# Substitutions in a minibinder against a Ferrimonas N-acetyltransferase

The binder covers a surface made largely of loops, including a C-terminal tail where methionine and proline lead into a run of lysine and arginine residues. This surface belongs to the target, a RimJ/RimL family protein N-acetyltransferase from Ferrimonas.

Target sequence: MILDTERLRIRKLTVDDAPFYLTLLNQQSFIDGIHDKGVRTLEEAQDHLRQGPIASYQDHGFGMYHLSLKSNGTPVGIAGLIQRDGLDYPDIGYAITDTYFGLGLATEACEAIMIYGQQALGLGTILGVVSEDNLASRRILDKLGLESQGSIELTPGEELLLYQPKMPSKRPR

Starting binder, 64 residues in three helices: HLLSDEEQDRILARFRKLFGQWPAQEEFNEILDAAEANPPKTDEELDALLREEHRLYIAYVRAQ

Folding the sequences together gives this model.
Amino acid sequence: MILDTERLRIRKLTVDDAPFYLTLLNQQSFIDGIHDKGVRTLEEAQDHLRQGPIASYQDHGFGMYHLSLKSNGTPVGIAGLIQRDGLDYPDIGYAITDTYFGLGLATEACEAIMIYGQQALGLGTILGVVSEDNLASRRILDKLGLESQGSIELTPGEELLLYQPKMPSKRPR
Amino acid sequence: HLLSDEEQDRILARFRKLFGQWPAQEEFNEILDAAEANPPKTDEELDALLREEHRLYIAYVRAQ
Repeated sequence: MILDTERLRIRKLTVDDAPFYLTLLNQQSFIDGIHDKGVRTLEEAQDHLRQGPIASYQDHGFGMYHLSLKSNGTPVGIAGLIQRDGLDYPDIGYAITDTYFGLGLATEACEAIMIYGQQALGLGTILGVVSEDNLASRRILDKLGLESQGSIELTPGEELLLYQPKMPSKRPR
Repeated sequence: HLLSDEEQDRILARFRKLFGQWPAQEEFNEILDAAEANPPKTDEELDALLREEHRLYIAYVRAQ
């Protein structure tokens, strides 16, 4: 367990989460908002968990985390921090199951993970990357205190908006 | 108090020119500490300071 919020329990993903993970990666909102990762079988989901978030915990001390409701233990999505080759700083990401969309769970998770990353992990800058037409995710990044700054191309032929923290405060004279 | 408001603005502008983004707050604080301890006299010295502090900060972040 990494942390609790008002409604959520946040923990590291394990290989045993593969059935949930497979379902999440194949829902249309995930494909449209992030992209199709091509993961179709349980074994492929297990491999993707090992090579993605589980490896990230070992390599960076952070990664994408499992989200469940405290009230009944139901899995509702993932959220966490990603270190990408094309970026100097980690970025915040999330995906919520369609059933729980629109309840503020993504914002709740990401706010808590931003604080965790800064305070418990000592991370300074945390970024956001999002496609221009993903208005819901852009609103969440705005709520997290990030501002849009230009575009980047992490995948050939695909431009994403880059969100970063506002300019740092100067020392008083 | 060694660095003026104007000197801090110059540091921020130069950092953004070199790296395409603002430094994090803690990174900027470390940059200011380094600049106060050994003030750069030229743009070349400032760039070297900024590149080293950025490298150290990225390494620190990735090691957590």

At the start, binder helices 1 and 2 meet the tail, pairing acidic side chains with target Lys170 and Arg171, while helix 3 lies against target Asp88 and Tyr89. Every structure here, and every verdict on whether binding rises, falls or holds, is computed rather than measured. Each variant is compared with its parent, the best design so far.

## 1. Arg16Lys

Arg16Lys is predicted to leave binding about where it is. The helix 1 arginine only grazes target Gln149, and lysine likewise brushes Gln149 and Gln164. Binder Ala24 loses its packing on target Thr125, at no evident cost. Either positive side chain seems acceptable at this marginal contact, and the starting design remains the parent.

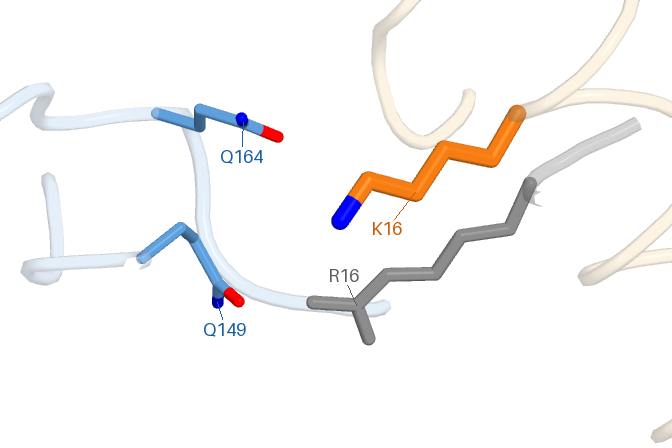
Arg16Lys near target Gln149 and Gln164, with the old side chain in gray, the new one in orange and target residues in blue. Only one of the repeated predictions is pictured each time, with dashes for its possible hydrogen bonds; some don't hold up in repeat predictions, and the text doesn't count them.

## 2. Ala13Lys

Ala13Lys yields a binder expected to grip the target about as firmly as the parent. Neither residue makes a lasting target contact from this helix 1 position, which fits the neutral result. The parent is unchanged.

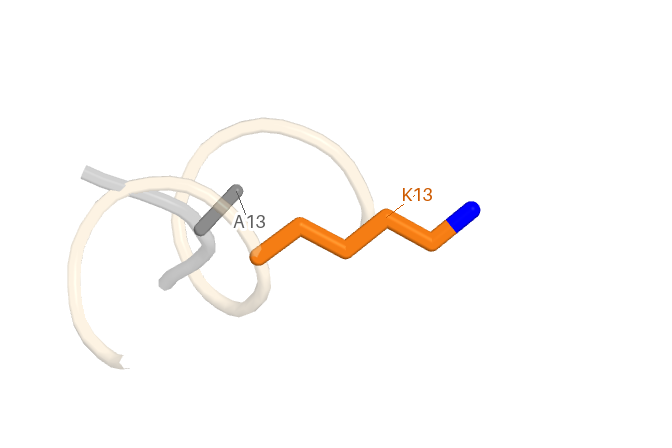
Ala13Lys, with no target residue near enough to draw.

## 3. Gln21Leu

Predicted affinity for the Gln21Leu variant goes up sharply. In the loop after helix 1, glutamine rests only on target Tyr89. Leucine keeps that contact and also reaches Leu127, Leu162 and Gln164 on the target's strands. Burying a nonpolar side chain among aromatic and aliphatic neighbors probably explains the gain.

Elsewhere, binder Arg62 moves its hydrogen bond from the backbone of target Leu87 to that of Asp88, binder Tyr57 loses its bond to target Gly124, and binder Ala24 leaves target Thr125. This variant becomes the parent.

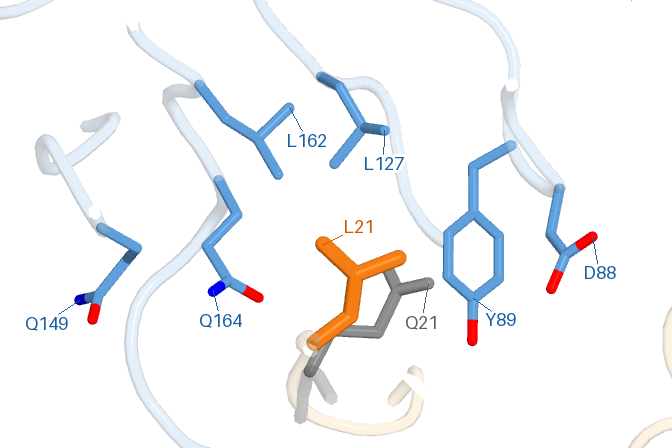
Gln21Leu with target Tyr89, Leu127, Leu162 and Gln164.

## 4. Arg62Met

Arg62Met severely impairs modelled binding. The helix 3 arginine donates a hydrogen bond to the backbone of target Asp88, which a methionine side chain cannot do. The binder shifts, with Met62 lying against target Gln119. Some new contacts form, but binder Leu21 leaves target Leu162 and Gln164, and binder Trp22 loses its backbone bond to Gln164. Arginine may help hold the binder in register, and it stays.

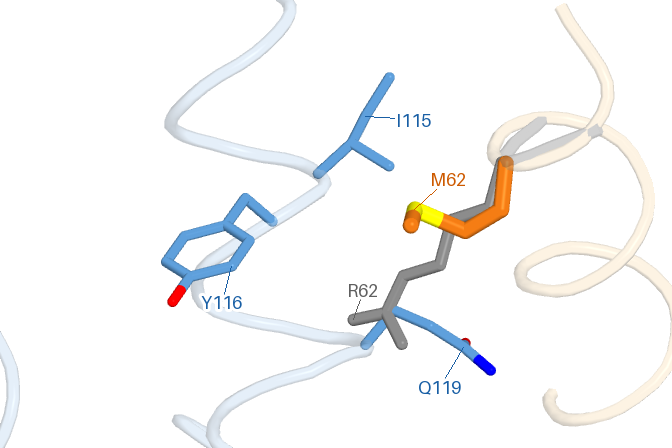
Arg62Met near target Ile115, Tyr116 and Gln119, with the old binder laid onto the new pose.

## 5. Glu36His and Ile58His

Glu36His with Ile58His yields a binder predicted to hold the target far less firmly. In the parent, Glu36 on helix 2 forms a salt bridge with target Arg171, and Ile58 on helix 3 sits against target Asp88 and Tyr89. The variant cannot be placed reliably, so its contacts are unknown. Losing either the charge or the nonpolar packing could be responsible, and neither substitution is kept.

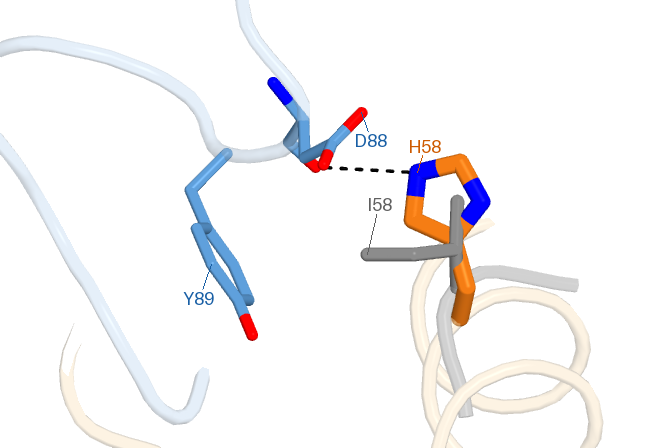
Ile58His beside target Asp88 and Tyr89.

## 6. Asn29Glu and Arg62Tyr

Computed affinity for the variant with Asn29Glu and Arg62Tyr falls steeply. The parent's Asn29, on helix 2, makes a backbone hydrogen bond with target Arg171, and its Arg62 bonds to the backbone of target Asp88. No trustworthy arrangement emerges for the new complex. Removing Arg62 is a plausible cause given variant 4, although Glu29 may contribute. The pair is dropped.

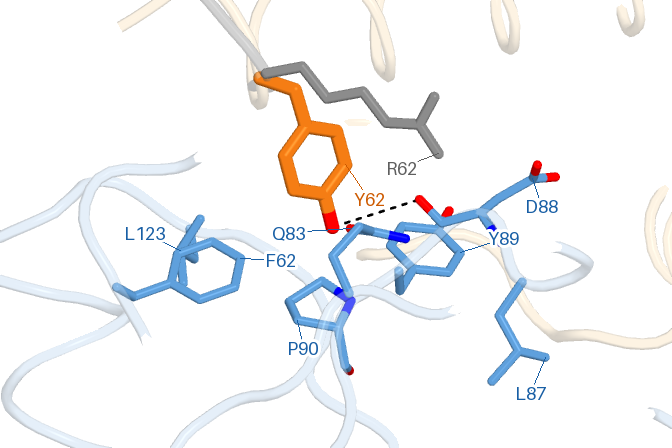
Arg62Tyr with target residues including Leu87, Asp88 and Tyr89.

## 7. Asp9Gln and Leu32Tyr

Asp9Gln with Leu32Tyr greatly weakens predicted binding. On helix 1, Gln9 offers target Lys170 a neutral hydrogen bond in place of a salt bridge. On helix 2, Tyr32 leans on target Arg171 as leucine does. The salt bridges from binder Asp5 to Lys170 and binder Glu36 to Arg171 also disappear, as does binder Phe28's packing on Lys170. Reduced charge, added bulk or both may loosen the hold on the tail, and the parent stands.

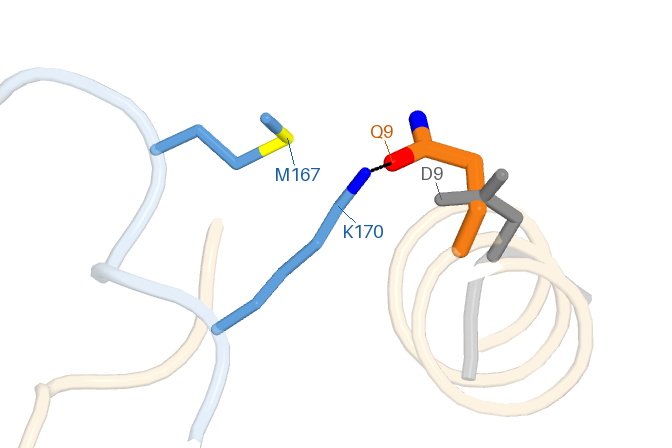
Asp9Gln near target Met167 and Lys170.

## 8. Ala13Lys and Arg16Lys

Ala13Lys with Arg16Lys yields a binder expected to grip more firmly than the parent. Lys13 has no persistent target partner, and Lys16 hydrogen-bonds to target Gln149 just as Arg16 does in the current parent. Each substitution is neutral alone in the starting design, which lacks Leu21, and the contacts do not explain their joint benefit here. Both are carried forward.

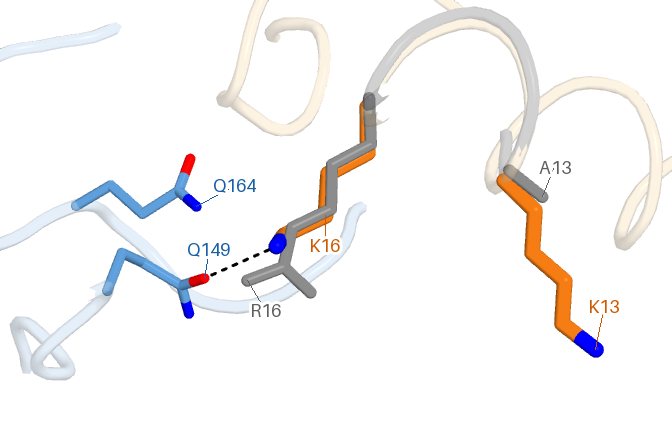
Arg16Lys and Ala13Lys, with target Gln149 and Gln164.

## 9. Gln8Asp and Asp33Trp

Predicted affinity for the variant with Gln8Asp and Asp33Trp drops a long way. Gln8 on helix 1 lies along target Lys170 and Arg171 and bonds to the Arg171 backbone. Aspartate trades this for salt bridges to Arg171 and Arg173. On helix 2, Trp33 gives up a salt bridge to Arg171 and finds no stable replacement, while binder Asp5 and Leu12 lose Lys170. The new charge pairs apparently cannot cover these losses, though neither substitution is isolated. Both are discarded.

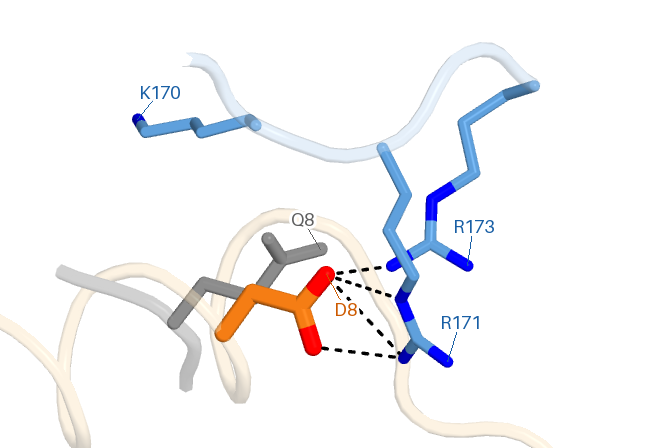
Gln8Asp with target Lys170, Arg171 and Arg173.

## 10. Arg10Tyr

Arg10Tyr makes no appreciable difference to computed binding. Neither side chain settles against the target from this part of helix 1, which may be why such different chemistry is tolerated. The parent keeps Arg10.

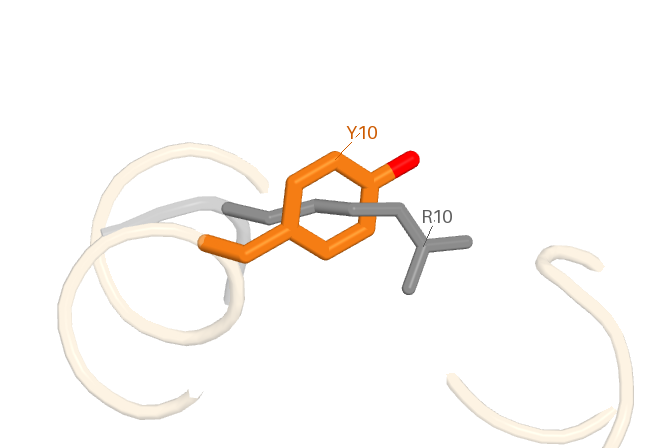
Arg10Tyr, with no target residue within drawing range.

## 11. Leu21Asn

Leu21Asn yields a binder with a much weaker predicted grip. Asparagine still touches target Tyr89 but loses Leu127, Leu162 and Gln164, and binder Arg62 no longer bonds to target Asp88. Asparagine is close to leucine in size, so this result and variant 3 together suggest that the site rewards nonpolar character. Leu21 stays.

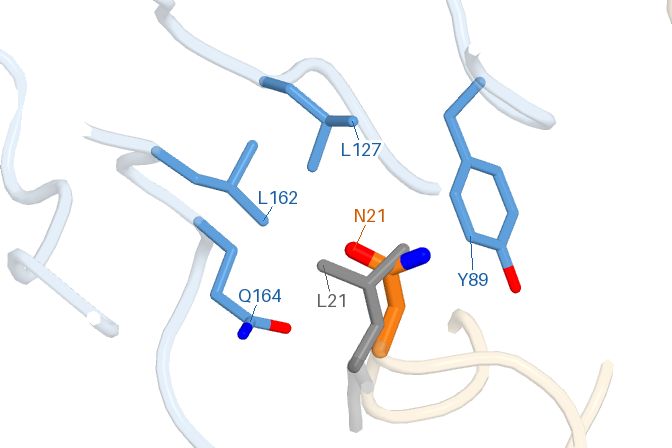
Leu21Asn with target Tyr89, Leu127, Leu162 and Gln164.

## 12. Trp22Tyr

Modelled affinity for the Trp22Tyr variant goes down sharply. This loop tryptophan lies against target Gln164, Met167 and Pro168 and makes a backbone hydrogen bond with Gln164. Tyrosine retains only Met167 and Pro168, and binder Leu12 slips off target Lys170. The smaller ring probably cannot span both strand and tail, and Trp22 is retained.

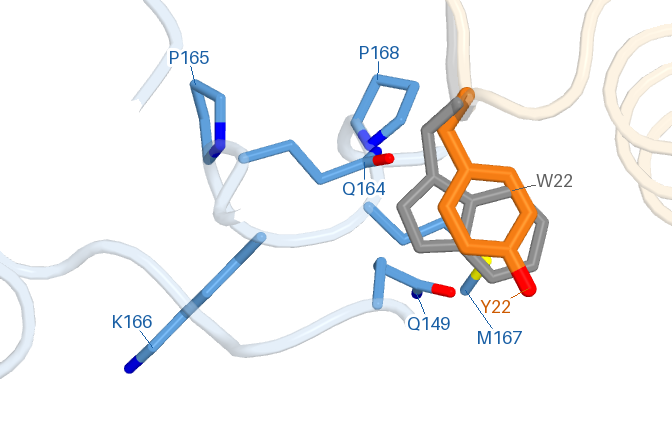
Trp22Tyr with target residues including Gln164, Met167 and Pro168.

## 13. Tyr60Lys

Tyr60Lys improves predicted binding. Neither residue engages the target consistently from this helix 3 position, so the contacts offer no explanation. An indirect effect on the helix or the binder's surface charge is possible. This variant becomes the parent.

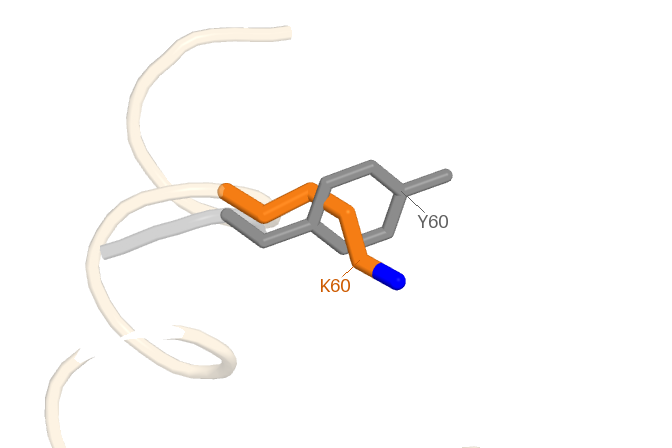
Tyr60Lys, with no target residue close enough to show.

## 14. Leu12Arg and Gln64Thr

Leu12Arg with Gln64Thr yields a binder expected to hold on far less firmly. Leu12 on helix 1 nestles against target Met167, Pro168 and Lys170. Arginine bonds to the Pro168 backbone but brings a positive charge close to Lys170, which loses its salt bridges with binder Asp5 and Asp9. At the binder's end, Thr64 gives up only a glancing contact with target Leu121 and Gly122. Repulsion from Arg12 seems the likelier cause, although it is not tested alone. The parent is unchanged.

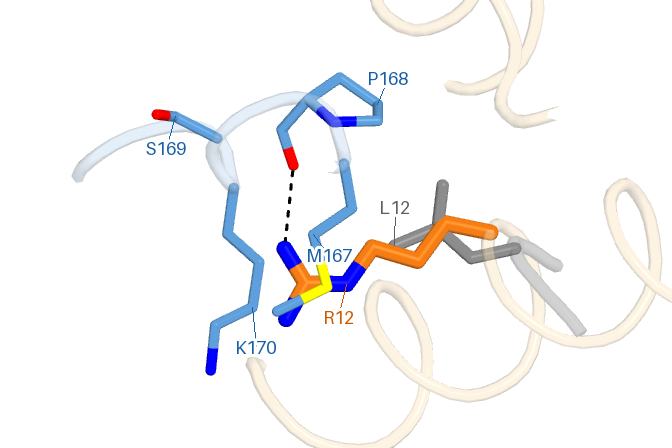
Leu12Arg beside target Met167, Pro168, Ser169 and Lys170.

## 15. Ala24Gln

Predicted affinity for the Ala24Gln variant falls heavily. The loop alanine rests on target Gly124, and glutamine adds hydrogen bonds to the Gly124 backbone and to Thr125. However, binder Lys16 and Tyr57 lose their bonds to target Gln149 and Gly124, respectively, and binder His54 loses its packing on target Asp88. The longer side chain may gain local contacts at the expense of the wider fit. Ala24 stays.

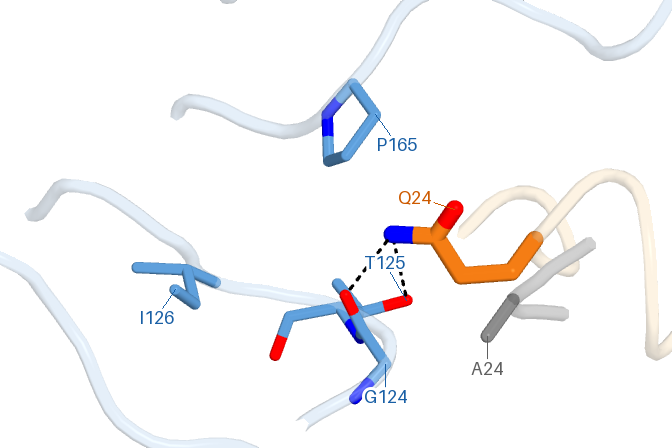
Ala24Gln with target Gly124, Thr125, Ile126 and Pro165.

## 16. Gln25Thr

Gln25Thr strongly impairs computed binding. At the start of helix 2, glutamine lies against target Pro168 and Ser169 and hydrogen-bonds to the Ser169 backbone. Threonine merely skims Pro168, probably because its short, branched side chain lacks the reach. The parent keeps Gln25.

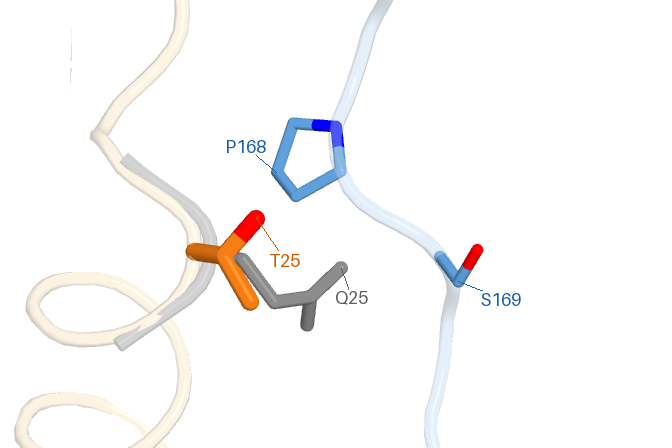
Gln25Thr near target Pro168 and Ser169.

## 17. Gln25Glu

Gln25Glu yields a binder predicted to grip far less firmly than the parent. Glutamate keeps the contact with target Pro168 and a hydrogen bond to the Ser169 backbone, but no longer packs against Ser169. Binder Lys16 also loses its bond to target Gln149. Length alone seems insufficient, and the neutral amide, which can both donate and accept hydrogen bonds, may suit this site better than a charge. The substitution is not kept.

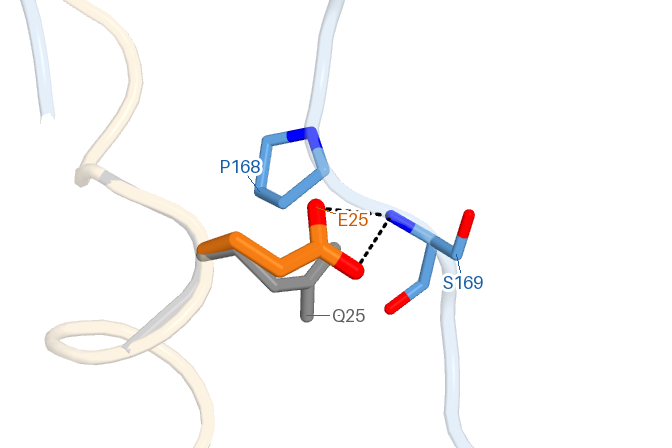
Gln25Glu near target Pro168 and Ser169.

## The resulting design

The best design is variant 13, which carries Ala13Lys, Arg16Lys, Gln21Leu and Tyr60Lys. It is predicted to bind far better than the start, and its interface is modelled with confidence.

Final sequence: HLLSDEEQDRILKRFKKLFGLWPAQEEFNEILDAAEANPPKTDEELDALLREEHRLYIAKVRAQ

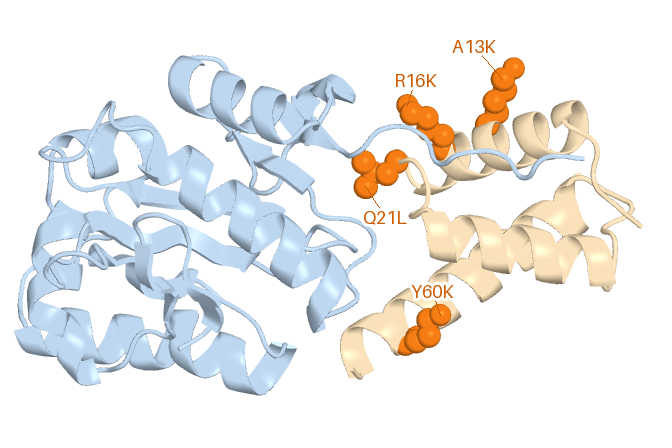
The final complex, with the target in pale blue, the binder in pale orange and side chains that differ from the start as orange spheres.

## What this target wants

The predictions favor a nonpolar side chain at binder position 21, where leucine reaches target Tyr89, Leu127 and Leu162. Nearby in the binder, they favor the broad ring of Trp22, a small residue at 24 and the long, neutral amide of Gln25. On helix 3, they favor Arg62 as a hydrogen-bond donor to the target backbone. Lysines at binder positions 13 and 16 together, and at 60, also help predicted binding, for reasons the contacts do not reveal.

Along the tail, the favored design pairs binder Asp5 and Asp9 with target Lys170, and binder Asp33 and Glu36 with target Arg171, supported by packing from binder Gln8, Leu12, Phe28 and Leu32. None of these is substituted alone, so their individual importance is less certain.

The predictions argue against polar side chains at binder position 21, a smaller ring at 22, bulk at 24, a short or acidic residue at 25, and the loss of Arg62. More tentatively, they disfavor removing the acids that face the tail or placing a positive charge beside target Lys170.